Interviewer: The target is a sigma-70 family RNA polymerase sigma factor from Candidatus Microthrix sp.: MMDRLAWLVLSLLTTGRGCATTMGDKAPHDEFEEFFRSVEPRLRPALVASLGPDRGRDASAEALTWAFEHWGRVLGLTSPVSYLYRVGVSRTRQRKDGWLEPNSFRVPEVEPELAAGLSELTDRQRTAVVLVSGYGWTLREVGELDDISPSTVAAHLRRGLEQLRNHLGVDHEPLV

The starting nanobody, numbered sequentially along its chain, is: EVQLVESGGGLVQAGGSLRLSCVASGITFGAYAMAWYRQPPGNERDWVAWIHRSSTYVADSVKGRFTVSRDNAKNTLYLQMNSLEPEDTATYYCWDDKHDIWGQGTLVTVSS

In silico complex, binder last:
């Protein structure tokens, strides 16, 4: 289950935008490029885990554009991923609430029941399951997104995994 | 079928200009994020320009020389490249962030 979850999450989040680097080194914008390259790989999976691939990608773009337009404020942030996560959620809150849009993003066919099971979790349960189990985030890092304790994240994770197992147990008896 | 098709590449002398186009089919452009990337020969694909809504940003290495724009009525993303340098030689790719799709690329060669 954990390996399948990680694989599904990576399939949903994989892009060509990766960590490729071309750095200009002459202007304040050098600092923004480095920030973008360090923040985007964490911000995008956090927002997709919470909001789904469609809204989550839009939320990530909204947050990064906001950061560019408000660079002076971004320079003062202690936890830019957590702050920009909240910006992205806020700027897309009038979107549809469904985590997995049937027609706006393709879910890998290998594990369609896993994607469906993830869509049934609460946003906090799904965020905990995806980021901790899929991406190896610490409980503390996940808690910073919503200002909740690591023990609260652990409870979300445990409950989310339990619900996911219940969803899969009917369709995915592992014996061939 | 969803496709992005880049065009406008070619051979140009240093100091020259080119305008790249990226036309979409199978989707309608909205205000969502799109970008230009480039891959120099033997190197990794690297970010060049970003557009989201009406906001644009270009990499520092091309600031003041390149401009990104979008015409949603024509379903087309543009990259205007001025004052080209040999270091700008690369295959240029259009990317749609919302749908996570790439174009096939268009080659730009800048000669001394």
């Amino acid at each position: 289950m954990m390996d399948r979850l990680a694989w599904l999450v990576l399939s949903l989040l994989t892009t060509g935008r990766g960590c490729a680097t071309t750095m200009g080194d002459k202007a304040p914008h050098d600092e923004f490029e480095e920030f973008f390259r360090s923040v985007e790989p964490r911000l995008r999976p956090a927002l997709v885990a919470s909001l789904g691939p469609d809204r989550g990608r839009d939320a990530s773009a909204e947050a990064l554009t906001w950061a560019f337009e408000h660079w002076g404020r971004v320079l003062g942030l202690t936890s830019p991923v957590s702050y920009l996560y909240r910006v992205g959620v806020s700027r897309t809150r009038q979107r549809k609430d469904g985590w997995l849009e049937p027609n706006s993003f393709r879910v890998p066919e290998v594990e369609p029941e896993l994607a469906a099971g993830l869509s049934e979790l609460t946003d906090r349960q799904r965020t905990a399951v995806v980021l901790v189990s899929g991406y190896g985030w610490t409980l503390r890092e996940v808690g910073e997104l919503d200002d909740i304790s690591p023990s609260t994240v652990a409870a979300h994770l445990r409950r989310g995994l339990e619900q996911l197992r219940n969803h899969l147990g009917v369709d995915h008896e592992p014996l061939v | 079928e969803v496709q992005l098709v880049e065009s406008g590449g070619g051979l140009v002398q240093a100091g020259g200009s080119l305008r790249l186009s990226c036309v979409a089919s199978g989707i309608t452009f909205g205000a969502y994020a799109m970008a230009w990337y480039r891959q120099p020969p033997g190197n990794e694909r690297d970010w060049v320009a970003w557009i989201h809504r009406s906001s644009t940003y270009v990499a520092d290495s091309v600031k003041g020389r390149f401009t990104v724009s979008r015409d949603n009525a024509k379903n087309t993303l543009y990259l205007q490249m001025n004052s080209l340098e040999p270091e700008d030689t690369a295959t240029y790719y259009c990317w749609d962030d919302k749908h996570d799709i790439w174009g096939q690329g268009t080659l730009v060669t800048v000669s001394s």

Designer: All structures and binding effects here are computed estimates, untested by experiment.

Interviewer: Does Y32K/W50Y weaken binding?

Designer: Yes, predicted binding falls sharply. The binder's Trp50, in CDR2, rests against target Phe36 and Ala61, while Tyr32 in CDR1 only grazes target Asp58. Shrinking the ring on that nonpolar patch may be costly, but the mutant has no reliable bound model and the swaps cannot be separated. The start remains the working design.

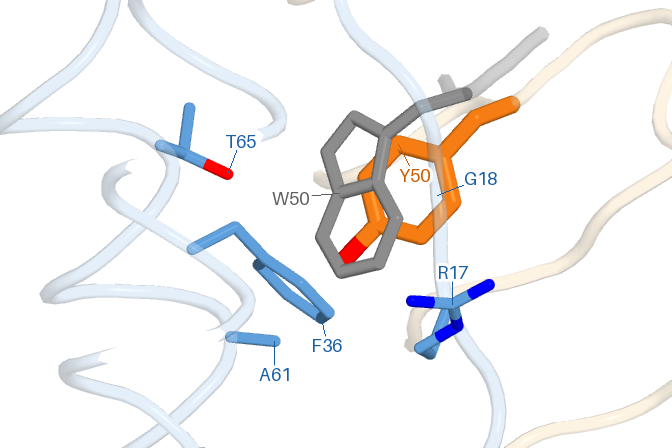
W50Y near target Phe36, Ala61 and Thr65, with the old side chain gray, the new one orange and target residues blue. These views use one predicted model apiece and draw its polar contacts as dashes; a bond that most other predictions lack is treated as absent in the text.

Interviewer: Rate T56G/K98L: helps, hurts, or neutral?

Designer: It hurts badly in the prediction. Lys98 in CDR3 forms salt bridges with target Asp54 and Asp58, which leucine cannot do. Thr56 in CDR2 has no lasting contact, so the lost charge is the likelier cause, although glycine could also loosen its loop.

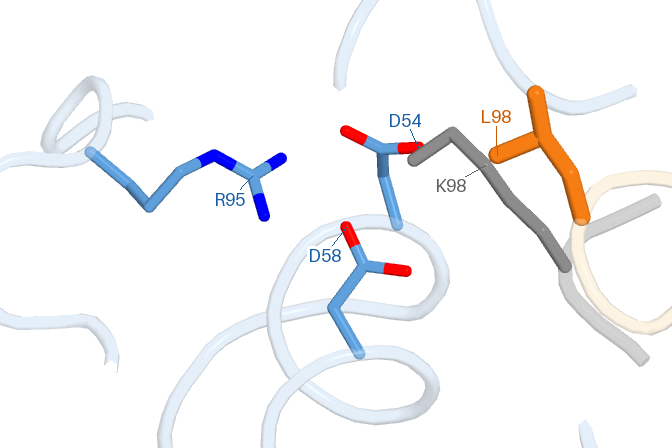
K98L laid onto the working design's pose, beside target Asp54, Asp58 and Arg95.

Interviewer: Is the K98Y mutant a stronger binder than the working design?

Designer: No, it is predicted to be far weaker, and it finds no convincing position on the target. This swap isolates binder Lys98. Tyrosine can donate a hydrogen bond, but the target's aspartates appear to need a positive partner, even with target Arg95 nearby.

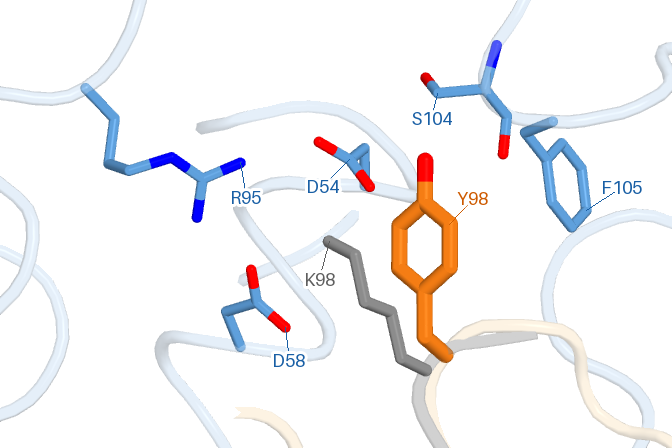
K98Y overlaid on the working design's pose, near target Asp54, Asp58 and Arg95.

Interviewer: Should I prioritize R53P/Y57W when choosing which binders to make?

Designer: No, expected binding drops steeply. In CDR2, Arg53 pairs with target Glu62, while Tyr57 lies against target His29, Phe32 and Phe68 and hydrogen bonds to the His29 backbone. Proline removes a charge and constrains the loop, and tryptophan adds bulk. Either could be responsible.

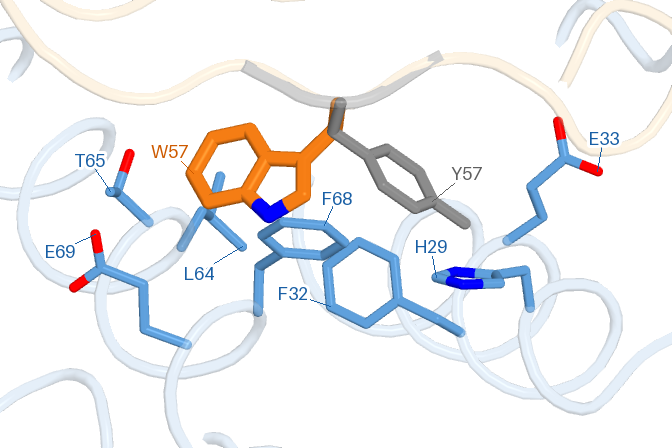
Y57W placed on the working design's pose, among target His29, Phe32 and Phe68.

Interviewer: Does A31N/Y57I gain or lose affinity compared with the working design?

Designer: It gains a great deal of predicted affinity and becomes the working design. Binder Ile57 keeps the contact with target Phe32 and Phe68 but gives up His29, hydrogen bond included. Position 31 in CDR1 has no stable contact before or after. Elsewhere, binder Asp60 now leans on target Glu33, and binder Asp97 sits near the like charge of target Glu40. A compact hydrophobic side chain may suit the phenylalanines better, though neither swap can take the credit alone.

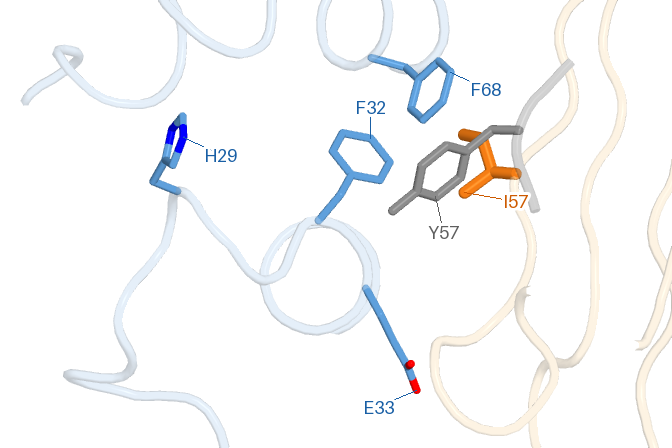
Y57I with target His29, Phe32, Glu33 and Phe68.

Interviewer: Is the working design a worse binder after H52R/S55I?

Designer: Yes, it is computed to bind much worse. His52 in CDR2 fits against target Ala61 and Glu62 and hydrogen bonds to Thr65. Binder Ser55 just brushes target Thr65 and Glu69. Arginine might seem a good partner for Glu62, but it may be too long for histidine's place, and isoleucine brings nonpolar bulk to a polar edge. Their separate effects are unknown.

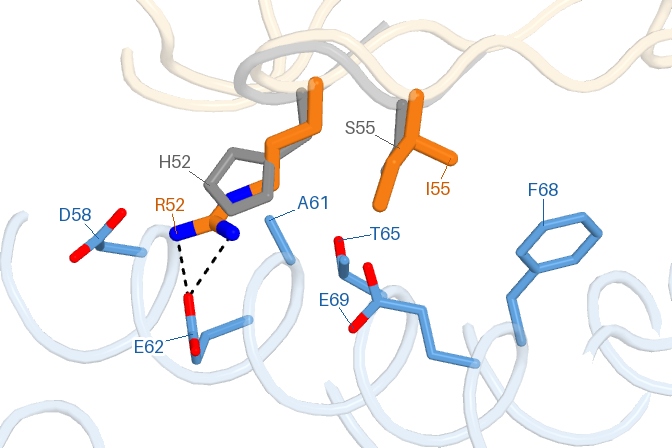
H52R/S55I near target Ala61, Glu62, Thr65 and Glu69.

Interviewer: Does W50S weaken binding?

Designer: Yes, severely, according to the prediction. In the working design, binder Trp50 covers target Phe36, Ala61 and Leu64. Serine is small and polar, so it probably leaves this hydrophobic patch without a partner.

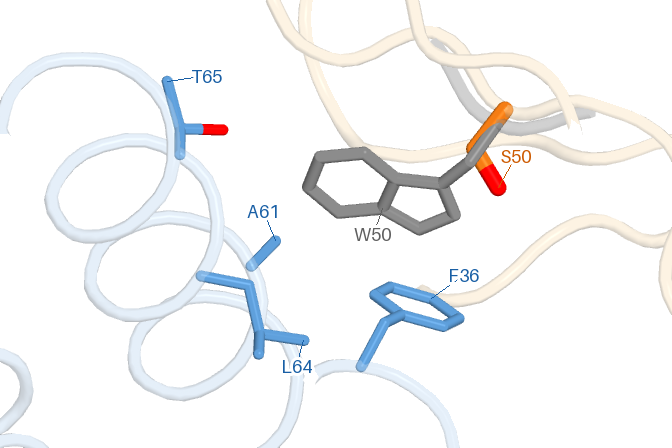
W50S laid onto the working design's pose, facing target Phe36, Ala61, Leu64 and Thr65.

Interviewer: How does W50T/K98P rate: helpful, harmful or neutral?

Designer: Very harmful to modelled binding. Threonine lacks the broad ring of binder Trp50. Proline removes the charge of binder Lys98, which here bridges to target Asp54 and Asp58 and also has a backbone hydrogen bond with Arg57. Both positions are sensitive on their own, so both swaps plausibly contribute.

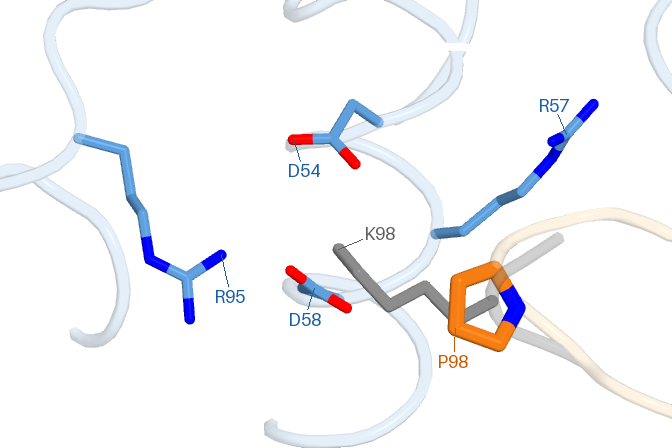
K98P overlaid on the working design's pose, near target Asp54, Arg57 and Asp58.

Interviewer: Is the D100R mutant stronger than the working design?

Designer: No, its predicted binding is far weaker. Asp100 in CDR3 forms salt bridges with target Arg44 and Arg57. Reversing its charge would put an arginine beside those arginines, presumably turning attraction into repulsion.

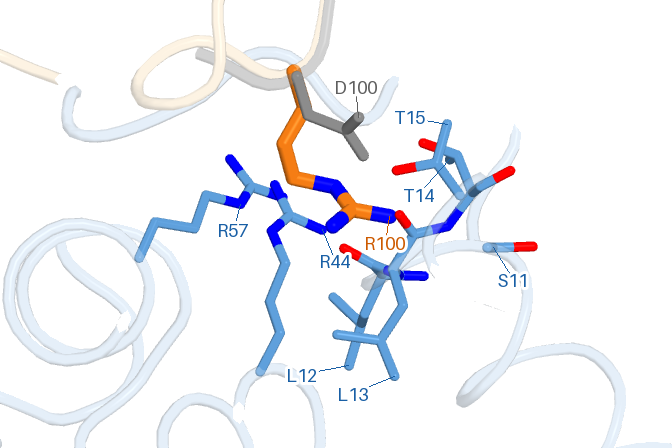
D100R placed on the working design's pose, beside target Thr15, Arg44 and Arg57.

Interviewer: Should R53G be a priority to make?

Designer: No, computed binding falls a long way. Glycine removes the salt bridge from binder Arg53 to target Glu62 and may make CDR2 floppier. Any relief from the nearby positive charge of target Arg91 apparently does not compensate.

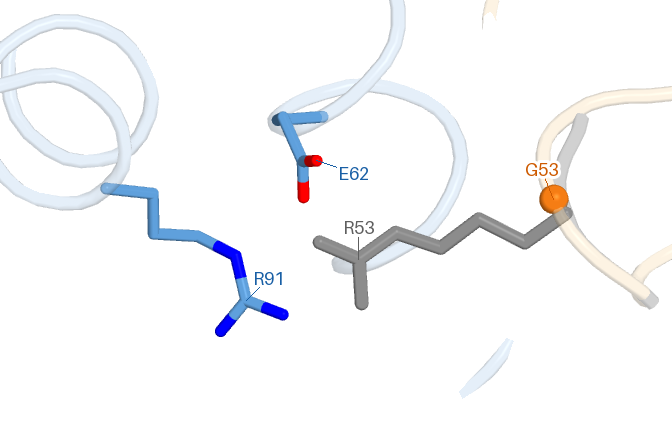
R53G laid onto the working design's pose, with target Glu62 and Arg91.

Interviewer: Explain whether S55D/W95D gains or loses affinity.

Designer: It suffers a large predicted loss. Trp95 in CDR3 lies against target Arg44. Aspartate could in principle pair with that arginine, but it gives up the wide aromatic surface. At binder position 55, aspartate also brings a negative charge toward target Glu69. With no dependable model of this complex, either explanation remains possible.

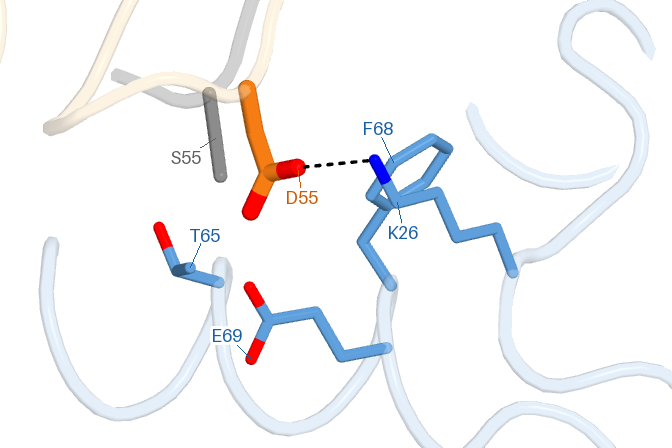
S55D near target Lys26, Thr65, Phe68 and Glu69.

Interviewer: Is the binder worse after Y32N/K98M?

Designer: Yes, it is expected to bind far worse. Methionine resembles lysine in length but cannot form salt bridges with target Asp54 and Asp58. That fits the other losses at binder position 98, though removing the light touch of binder Tyr32 on Asp58 may also matter.

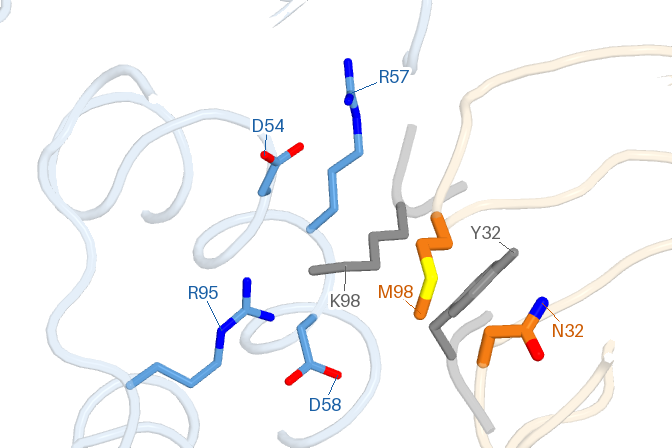
Y32N/K98M with target Asp54, Arg57, Asp58 and Arg95.

Interviewer: Does W50Y by itself weaken binding?

Designer: Yes, the predicted drop is large. Binder Tyr50 still reaches target Ala61 but loses Phe36 and Leu64. Binder Asp97 also loses its backbone hydrogen bond with target Arg44 and is no longer close to Glu40. Being aromatic seems insufficient at position 50, where the patch appears to need tryptophan's full breadth.

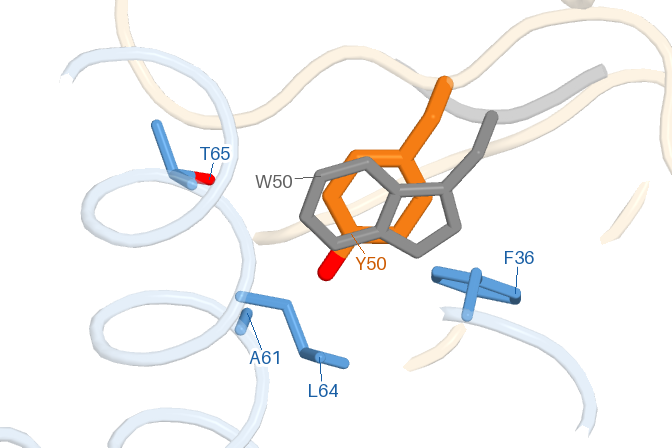
W50Y facing target Phe36, Ala61, Leu64 and Thr65.

Interviewer: Rate D97T: helps, hurts, or neutral?

Designer: It helps predicted binding, and the swap joins the working design. Asp97 in CDR3 has a salt bridge to target Arg44 but also sits near target Glu40. Threonine gives up the bridge and removes the like-charge pairing, while keeping the backbone hydrogen bond with Arg44. A neutral residue may suit this mixed-charge spot, especially as binder Asp100 still pairs with Arg44.

Other contacts shift too. Binder Trp50 gains a hydrogen bond to target Thr65, and framework Trp47 meets target Phe32 while losing a backbone hydrogen bond with Arg37. Binder Asp46 comes near target Glu33, and binder Lys98 sits less snugly on target Asp58, so the gain may not be purely local.

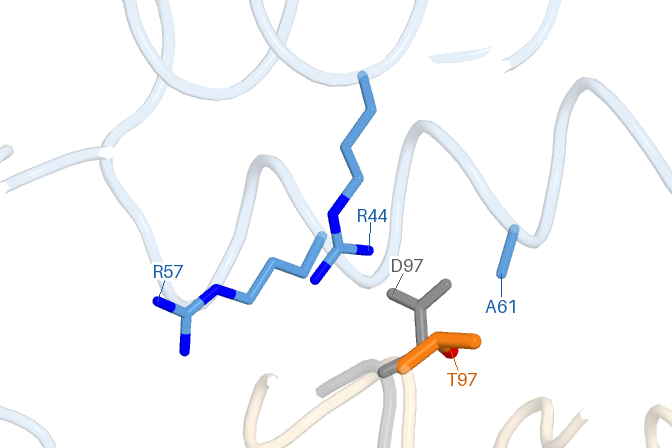
D97T beside target Arg44, Arg57 and Ala61.

Interviewer: Is D100Y a stronger binder than this working design?

Designer: No, it is modelled as far weaker. Binder Asp100 here hydrogen bonds to target Thr15 as well as bridging to Arg44 and Arg57. Tyrosine can stack against arginine but lacks the charge. Together with D100R, this suggests a need for a small acidic side chain.

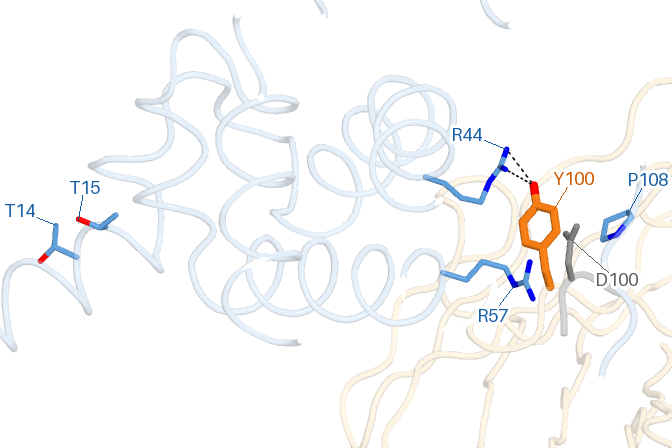
D100Y near target Thr14, Thr15, Arg44 and Arg57.

Interviewer: Should I prioritize R53I?

Designer: No, predicted binding falls heavily. Isoleucine retains some bulk at binder position 53, yet like glycine it cannot pair with target Glu62. The missing salt bridge is the simplest explanation for both results.

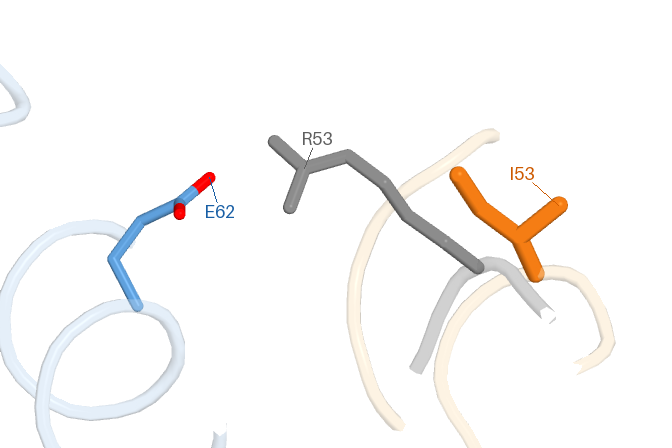
R53I overlaid on the working design's pose, beside target Glu62.

Interviewer: Does H52Y/I57V gain or lose affinity?

Designer: It loses a great deal of predicted affinity. Binder His52 nestles against target Ala61, Glu62 and Thr65, and a larger tyrosine may not preserve its hydrogen bond to Thr65. Valine trims the binder side chain that meets target Phe32 and Phe68. The mutant cannot be placed confidently, so the contacts do not say which swap matters more.

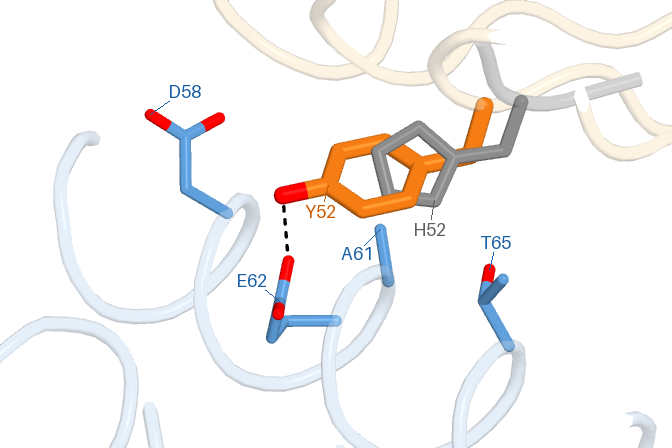
H52Y among target Asp58, Ala61, Glu62 and Thr65.

Interviewer: Which design ranks best overall?

Designer: The one carrying A31N/Y57I/D97T. It is predicted to bind far better than the start, with a confidently modelled interface. Its sequence is: EVQLVESGGGLVQAGGSLRLSCVASGITFGNYAMAWYRQPPGNERDWVAWIHRSSTIVADSVKGRFTVSRDNAKNTLYLQMNSLEPEDTATYYCWDTKHDIWGQGTLVTVSS

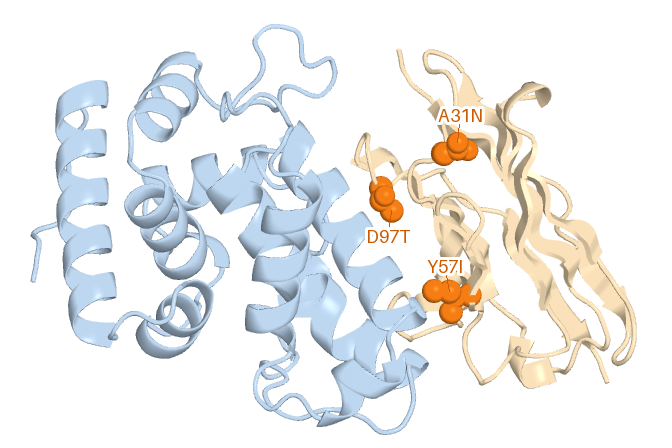
The whole final complex, with the target pale blue, the binder pale orange and the side chains changed by A31N/Y57I/D97T as orange spheres.

Interviewer: What does this target want from a binder?

Designer: The predictions favor hydrophobic cover for its helical face, supported by matched charges. Binder position 50 prefers tryptophan over target Phe36, Ala61 and Leu64. Binder Arg53 and Lys98 supply positive charge, the first to target Glu62 and the second to Asp54 and Asp58, while binder Asp100 supplies negative charge to target Arg44 and Arg57. At binder position 97, near both target Glu40 and Arg44, neutral threonine is favored over aspartate.

The best design also has Ile57 against the target's phenylalanines, His52 at target Thr65 and Trp95 on target Arg44, though the evidence for these comes only from paired swaps. Framework Asp46, Trp47 and Asp60 make contacts too, but no mutant probes them. The predictions argue against shrinking binder Trp50, removing or reversing the charges at 53, 98 and 100, or assuming that every salt bridge is worth keeping when a like charge lies beside it.